# Nanobody substitutions at an interface with ParA

The target is the plasmid partitioning protein ParA from Pseudomonas, possibly a single domain of it.

Target sequence: MDTFLLSGGNVLVRLEPSAGTIFNRNIFAVSMAGEVLWQIDESSHGTQADKPFMSLYRDENDQVVVGCWNGVTYAVDVENGKIRVIQFDR

Starting nanobody, numbered sequentially along the chain: QVQLQESGGGLVQAGGSLRLSCTTSGRTSSIIDLSWFRQAPGEEREFVGAILWRSGSTDYADSVKGRFTISRDNAKNTFYLQMNSLKTEDTAVYYCAALSLPDPRRVIFENYWGQGTQVTVSS

Co-folded model of the target and the binder:
Amino acid sequence: MDTFLLSGGNVLVRLEPSAGTIFNRNIFAVSMAGEVLWQIDESSHGTQADKPFMSLYRDENDQVVVGCWNGVTYAVDVENGKIRVIQFDR
Amino acid sequence: QVQLQESGGGLVQAGGSLRLSCTTSGRTSSIIDLSWFRQAPGEEREFVGAILWRSGSTDYADSVKGRFTISRDNAKNTFYLQMNSLKTEDTAVYYCAALSLPDPRRVIFENYWGQGTQVTVSS
């Protein structure tokens, strides 16, 4: 489980699925009151594949970034959990 | 279940210092982070600051940055709010809160609050 603090005390939480469980939308924004503010958008790669986000970090440009097992890196809009490709490995 | 108990509130003169404590008990292994909030009469509850349990990373409201510091004592299940350079506008009931994830397999976040401790800053 990875976490990091947003401005104003809200928290991003990346959960690791249990073995044998498919759970691709594994990142949540949570308020300090315990309310789930949003859940991350699903990556664009398949409906039955086990493709949870593998990493959650802040890059050199202070963007919140997630990595997928296929080598694709996405920026995350911290206001709503929408994702956009920023790096695609060949 | 997580229980929280604040202590250390009281009356202090402007410019003075005060340290609040929040003691945690119960299922503390599921805590993600700990925070302080405050509420003055007739106002909404205001975020003061937070600390991530594992990393120790902190954040503060702009109104208290440089004056307030959050810390923890790993051995005592206690975290602190050190308040320096107090102002009359810091007068409020201060609450500690814990964000918890008791069972990550169910993805149910729980928030626990203390009963609050009064801080009064006189001019």
């Amino acid at each position: 489980m990875d976490t990091f603090l947003l401005s104003g005390g809200n928290v991003l939480v990346r959960l690791e699925p249990s073995a044998g469980t498919i759970f691709n939308r594994n990142i949540f924004a949570v308020s300090m009151a315990g309310e789930v503010l949003w859940q991350i958008d699903e990556s664009s790669h398949g409906t039955q594949a086990d493709k949870p986000f593998m990493s959650l970090y802040r890059d050199e440009n202070d963007q919140v970034v997630v990595g997928c097992w296929n080598g694709v890196t996405y920026a995350v809009d911290v206001e709503n959990g929408k994702i956009r490709v920023i790096q695609f490995d060949r | 279940q997580v229980q929280l108990q604040e202590s250390g509130g009281g009356l202090v003169q402007a410019g003075g210092s005060l340290r609040l404590s929040c003691t945690t008990s119960g299922r503390t292994s599921s805590i993600i982070d700990l925070s302080w909030f405050r509420q003055a009469p007739g106002e909404e509850r205001e975020f003061v600051g937070a600390i991530l349990w594992r990393s120790g990373s902190t954040d503060y409201a702009d109104s208290v940055k440089g004056r307030f510091t959050i810390s923890r004592d790993n051995a005592k299940n206690t975290f602190y709010l050190q308040m320096n350079s107090l102002k009359t506008e810091d007068t409020a009931v201060y609450y500690c809160a814990a964000l918890s994830l008791p069972d990550p397999r169910r993805v149910i976040f729980e928030n626990y609050w203390g009963q609050g401790t009064q801080v009064t800053v006189s001019s």

However plausible they look, the structures and binding effects below are all computed, not measured.

## CDR2 and CDR3 at the target's strands

Round 1 tries L52W in the binder's CDR2, where the leucine rests against target F4, L5 and V11. Predicted binding is sharply reduced. The variant cannot be placed reliably on the target, so its contacts are unknown, but tryptophan may be too bulky for this spot.

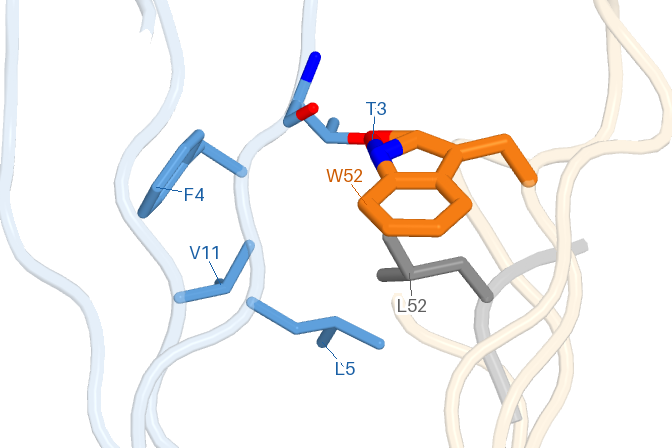
L52W beside target T3, F4, L5 and V11, with the old side chain in gray, the new one in orange and target residues in blue. Each close-up shows one of several predicted models, with close polar atoms joined by dashes; only those that persist from model to model count as bonds in the text.

Round 2 returns to the starting design for L101W + F109L in CDR3. Binder L101 only grazes target M1 and L15, while F109 sits against target V13, F28, V30 and V36. The pair is computed to be very unfavorable, and no dependable binding mode emerges. Taking an aromatic ring out of a hydrophobic cluster is a plausible cause, though this round cannot separate the substitutions.

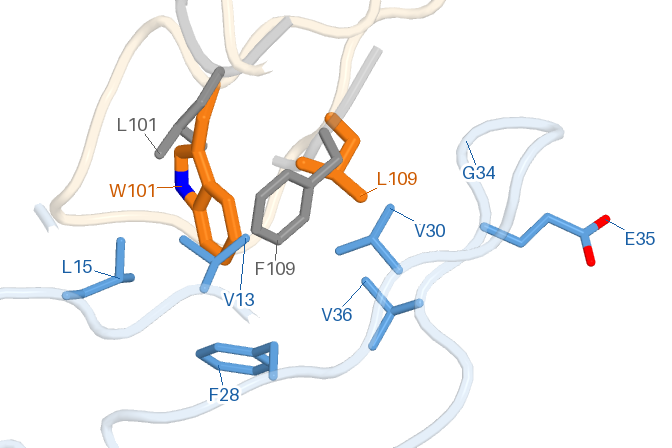
L101W + F109L, with target residues including V13, L15, F28, V30 and V36.

Round 3 combines D59Y + L101F. Binder D59, in CDR2, touches target L5 and hydrogen-bonds to the backbone of G8, whereas L101 is peripheral. Predicted affinity decreases steeply, leaving the binder's position uncertain. A lost hydrogen bond or crowding by either new ring could be responsible.

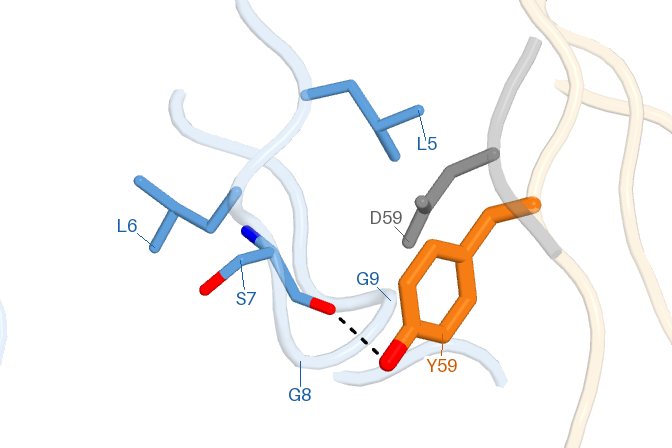
D59Y beside the target stretch from L5 to G9.

Round 4 tests L52D + L99Y, replacing the leucine on target F4, L5 and V11 and a CDR3 leucine that meets target V30. The predicted effect is strongly negative, again with no trustworthy arrangement of the chains. A carboxylate is costly to bury against hydrophobic residues, and tyrosine may not fit at 99, so either could be at fault.

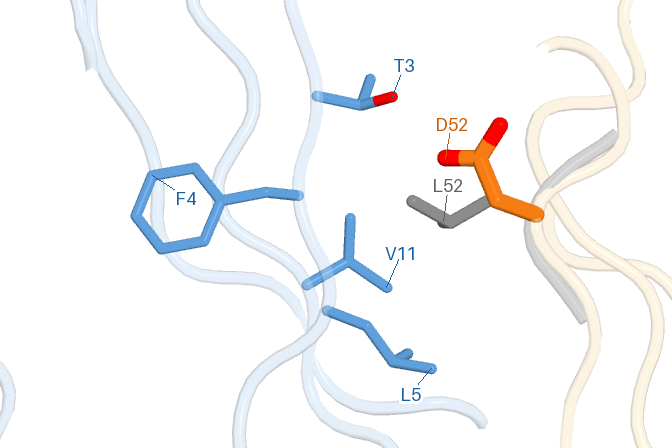
L52D overlaid on the earlier design's pose, with target T3, F4, L5 and V11.

## CDR1 and CDR3 around target M32

Round 5 makes S35T at a CDR1 serine with no consistent target contact. Predicted binding is essentially unchanged, so the starting design remains the current lead. Threonine reaches target M32, but one extra methyl group apparently adds little.

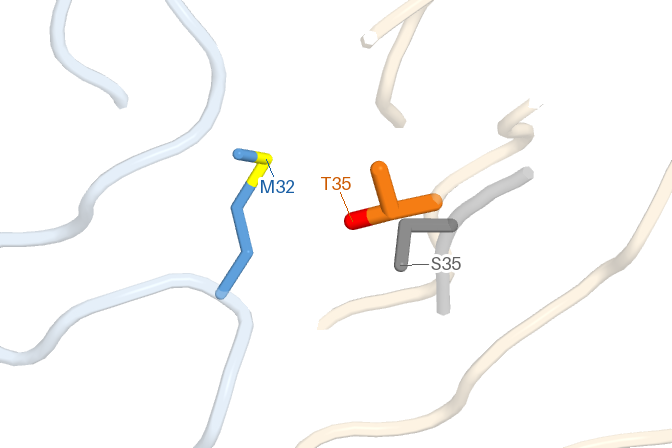
S35T next to target M32.

Round 6 pairs D33Y + N111G. Binder D33, in CDR1, only brushes target L5, G9 and V11. N111, in CDR3, hydrogen-bonds to the backbone of target M32 and touches A33. The pair is predicted to stabilize the complex and becomes the current lead.

Y33 now lies against target G9, V11 and M32 and hydrogen-bonds to the G9 backbone, while G111 makes only faint contact. Binder W113 picks up target M32, although binder L52 loses target F4 and binder V107 loses target F23. Tyrosine probably suits this nonpolar surface better than aspartate, but the gain belongs to both substitutions together.

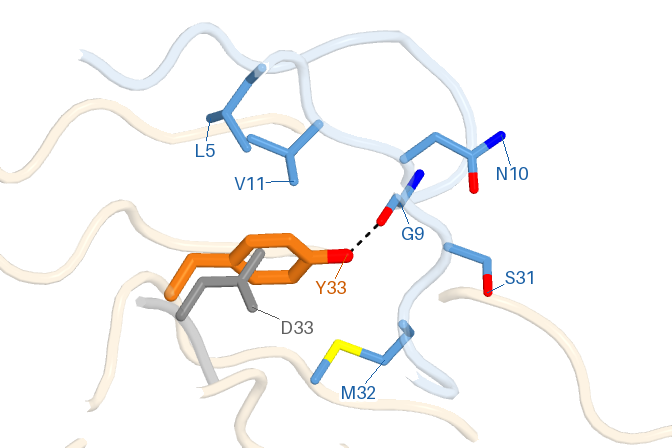
D33Y among target residues including L5, G9, V11 and M32.

## CDR2 beside target T3 and L5

Round 7 tries L52I, with the leucine now touching target T3 and L5. The predicted effect is about neutral, and leucine stays. Isoleucine meets the same residues, as expected from its similar size and chemistry.

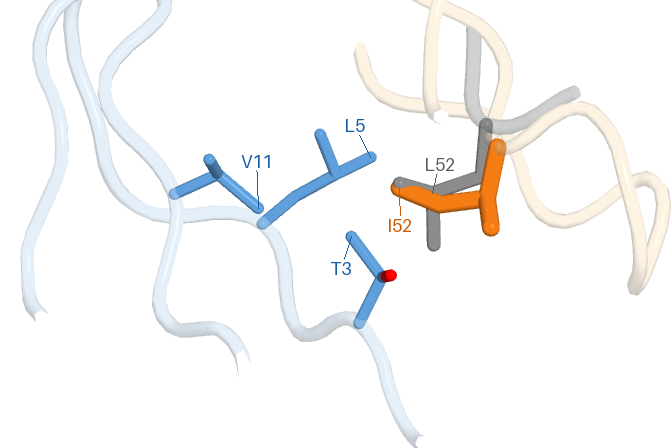
L52I with target T3, L5 and V11.

Round 8 makes L52S, replacing that same leucine on target T3 and L5. Predicted affinity increases, and serine joins the current lead. S52 has no persistent target contact. Elsewhere, binder L99 gains target V11, and Y33 loses its hydrogen bond to target G9.

These contacts do not clearly explain the gain. A small residue may let its neighbors settle more comfortably, which would fit the results for isoleucine and, in the starting background, tryptophan.

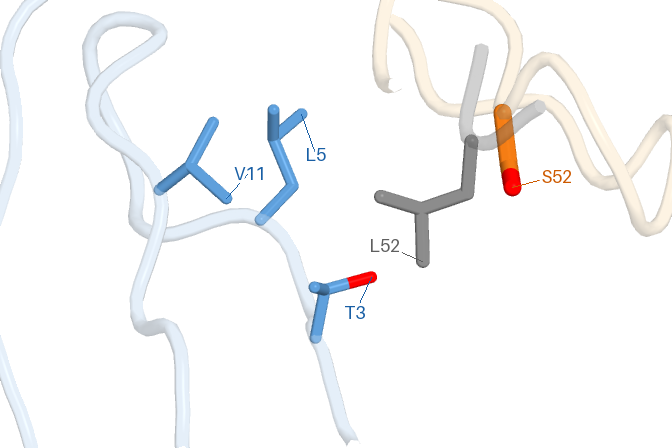
L52S with target T3, L5 and V11.

## CDR3 at target V13, F28 and V30

Round 9 introduces A97D + F109Y. Binder A97 just reaches target M32, and F109 is surrounded by target V13, F28, V30, G34 and V36. The combination is predicted to destabilize the complex severely, and yields no credible bound structure. Both substitutions bring polar groups toward nonpolar surface, where they may shed water without finding a partner.

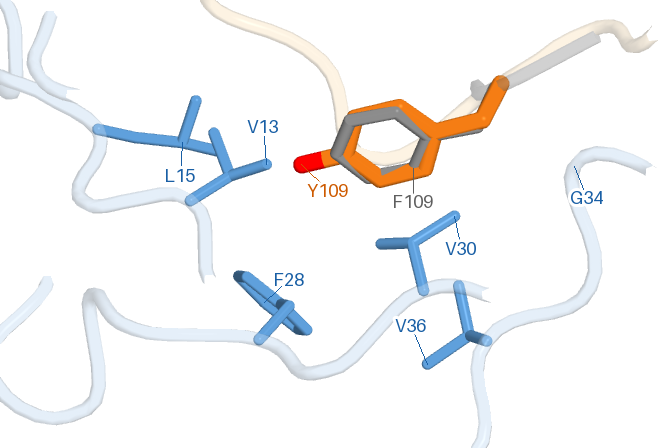
F109Y with target V13, L15, F28, V30, G34 and V36.

Round 10 changes that phenylalanine alone, with F109T. Predicted binding is greatly reduced, and the new contacts cannot be assigned with confidence. Threonine is probably too short and polar to cover the patch that the ring spans.

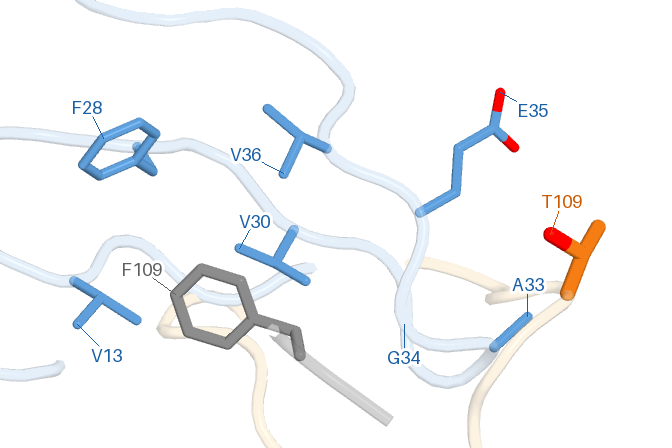
F109T superimposed on the earlier design's pose, with target residues including V13, F28, V30 and V36.

Round 11 tests F109L by itself in the same cluster. It is computed to be highly unfavorable, with no reliable placement on the target, so F109 stays. Leucine thus hurts even without the L101W that accompanies it in round 2. Hydrophobicity alone seems insufficient, and the size and flat shape of phenylalanine probably matter.

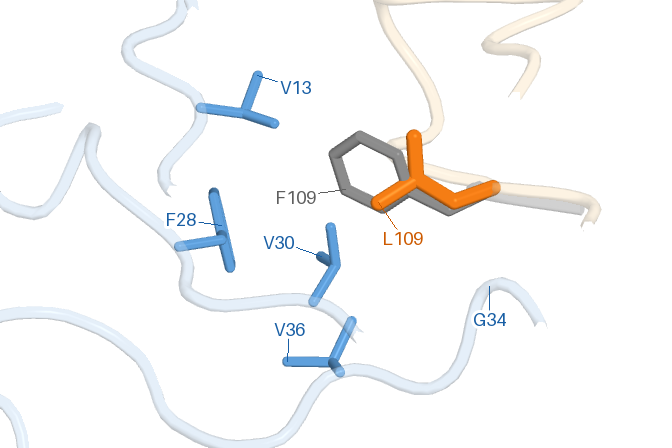
F109L with target V13, F28, V30, G34 and V36.

## Position 54 in CDR2

Round 12 makes R54S at a binder arginine that has no lasting contact with the target. Predicted binding is improved, and the substitution enters the current lead. Serine has no regular partner on the target either, so direct contacts offer no explanation. An effect on loop shape or overall charge is possible.

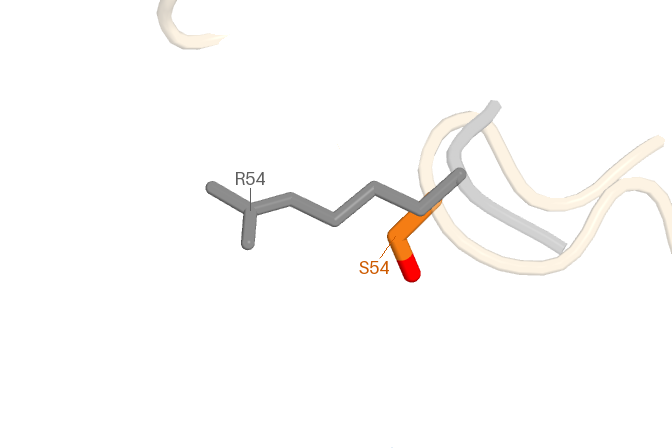
R54S, with no target residue near enough to be drawn.

## CDR1 and CDR3 near target T3 and A33

Round 13 tries Y33N. In the current lead, binder Y33 hydrogen-bonds to target T3 and lies against T3, L5 and V11. Predicted affinity decreases. N33 touches target V11 and M32, while binder S52 reaches target L5 and S54 hydrogen-bonds to target T3. However, binder F47 loses target L5 and W113 loses target M32. The new contacts apparently cannot make up for these losses and the missing ring.

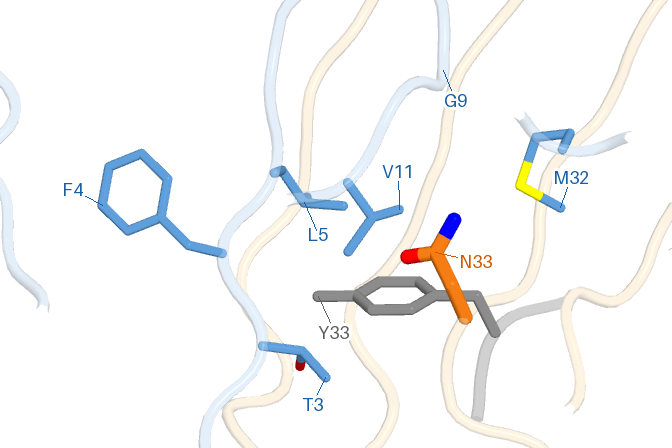
Y33N with target T3, F4, L5, G9, V11 and M32.

Round 14 combines L101V + G111L. Binder L101 still skims target M1 and L15, and G111 now shares a backbone-to-backbone hydrogen bond with target A33. The predicted effect is negative and large.

V101 contacts target M1, and L111 leans on A33 without the hydrogen bond. Binder Y33 regains its bond to target G9, but F47, F109 and W113 lose target L5, G34 and M32, respectively. A bulky residue at 111 may hold the backbones apart, although L101V could also contribute.

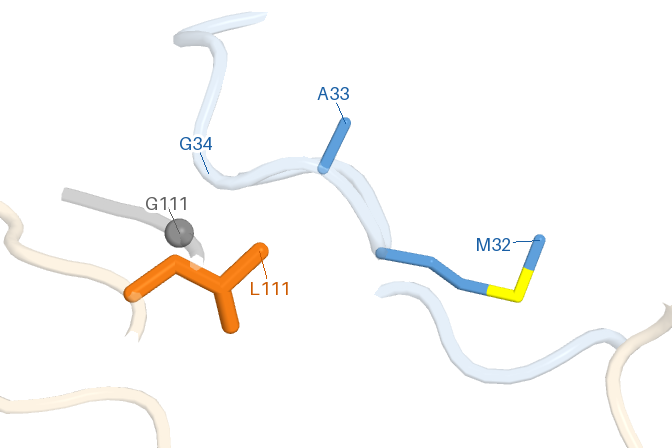
G111L beside target M32, A33 and G34.

Round 15 makes Y33F, removing the hydroxyl from the tyrosine that bonds to target T3 and covers L5 and V11. This is predicted to destabilize the complex, so tyrosine is kept. F33 touches target T3, F4, L5, V11 and M32, but the hydrogen bond is gone and binder W113 loses M32. Together with Y33N, this suggests that the position benefits from both the ring and its hydroxyl.

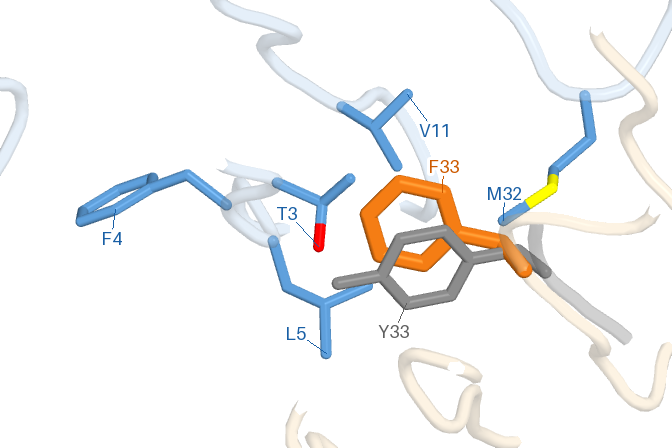
Y33F with target T3, F4, L5, V11 and M32.

Round 16 tests E110T at a CDR3 glutamate in only light contact with target A33 and G34. The substitution is computed to be unfavorable and is not retained. Threonine makes the same marginal contacts, which leaves the result unexplained, though charge or backbone preference may play a part.

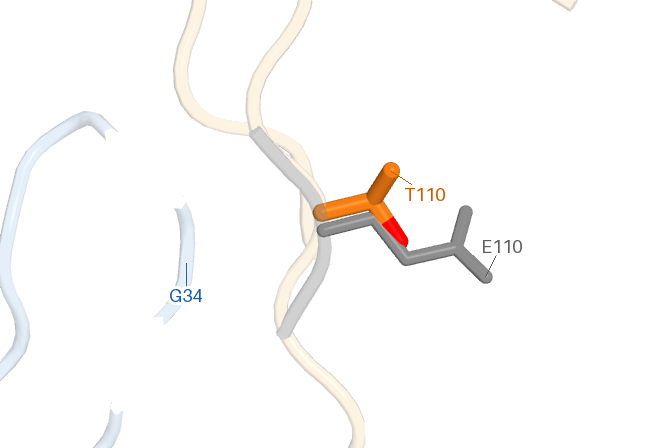
E110T near target G34.

## The whole interface

The best design overall is the lead from round 12, carrying D33Y + L52S + R54S + N111G. Its predicted binding is much improved over the start, and its modelled interface is of moderate confidence.

Final sequence: QVQLQESGGGLVQAGGSLRLSCTTSGRTSSIIYLSWFRQAPGEEREFVGAISWSSGSTDYADSVKGRFTISRDNAKNTFYLQMNSLKTEDTAVYYCAALSLPDPRRVIFEGYWGQGTQVTVSS

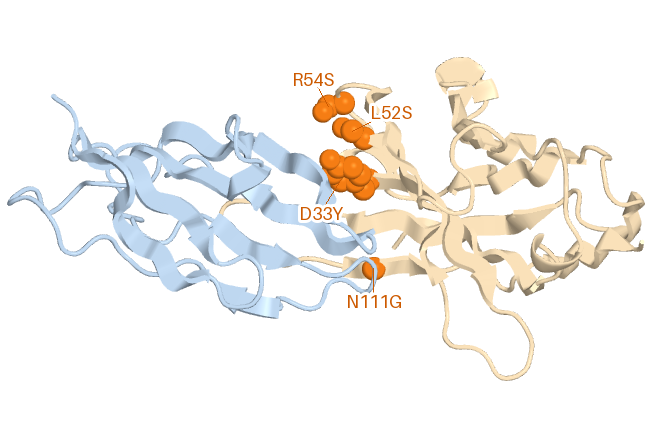
The final complex, with the target in pale blue, the binder in pale orange and the side chains that differ from the start as orange spheres.

The predictions favor a binder that covers the target's hydrophobic strands with well-fitted aromatic residues. Binder position 109 prefers phenylalanine against target V13, F28, V30 and V36. Position 33 prefers tyrosine, which covers target L5 and V11 while hydrogen-bonding to T3.

Nonpolar binder residues support these contacts: F47 and A50 on target L5, V107 on target L15, F23 and F28, and F37, L99 and W113 around target M32. None is varied alone, so their importance is inferred from the structure.

Small residues are favored elsewhere in the binder: serine at 52 and 54, and probably glycine at 111, whose backbone bonds to target A33, although that position only changes in paired substitutions. Glutamate is preferred to threonine at 110.

The predictions argue against tryptophan at 52, a smaller side chain at 109, and loss of either the ring or the hydroxyl at 33. More tentatively, the paired substitutions warn against extra bulk at 59, 99, 101 or 111, a hydroxyl on the ring at 109, and aspartate facing nonpolar surface at 52 or 97.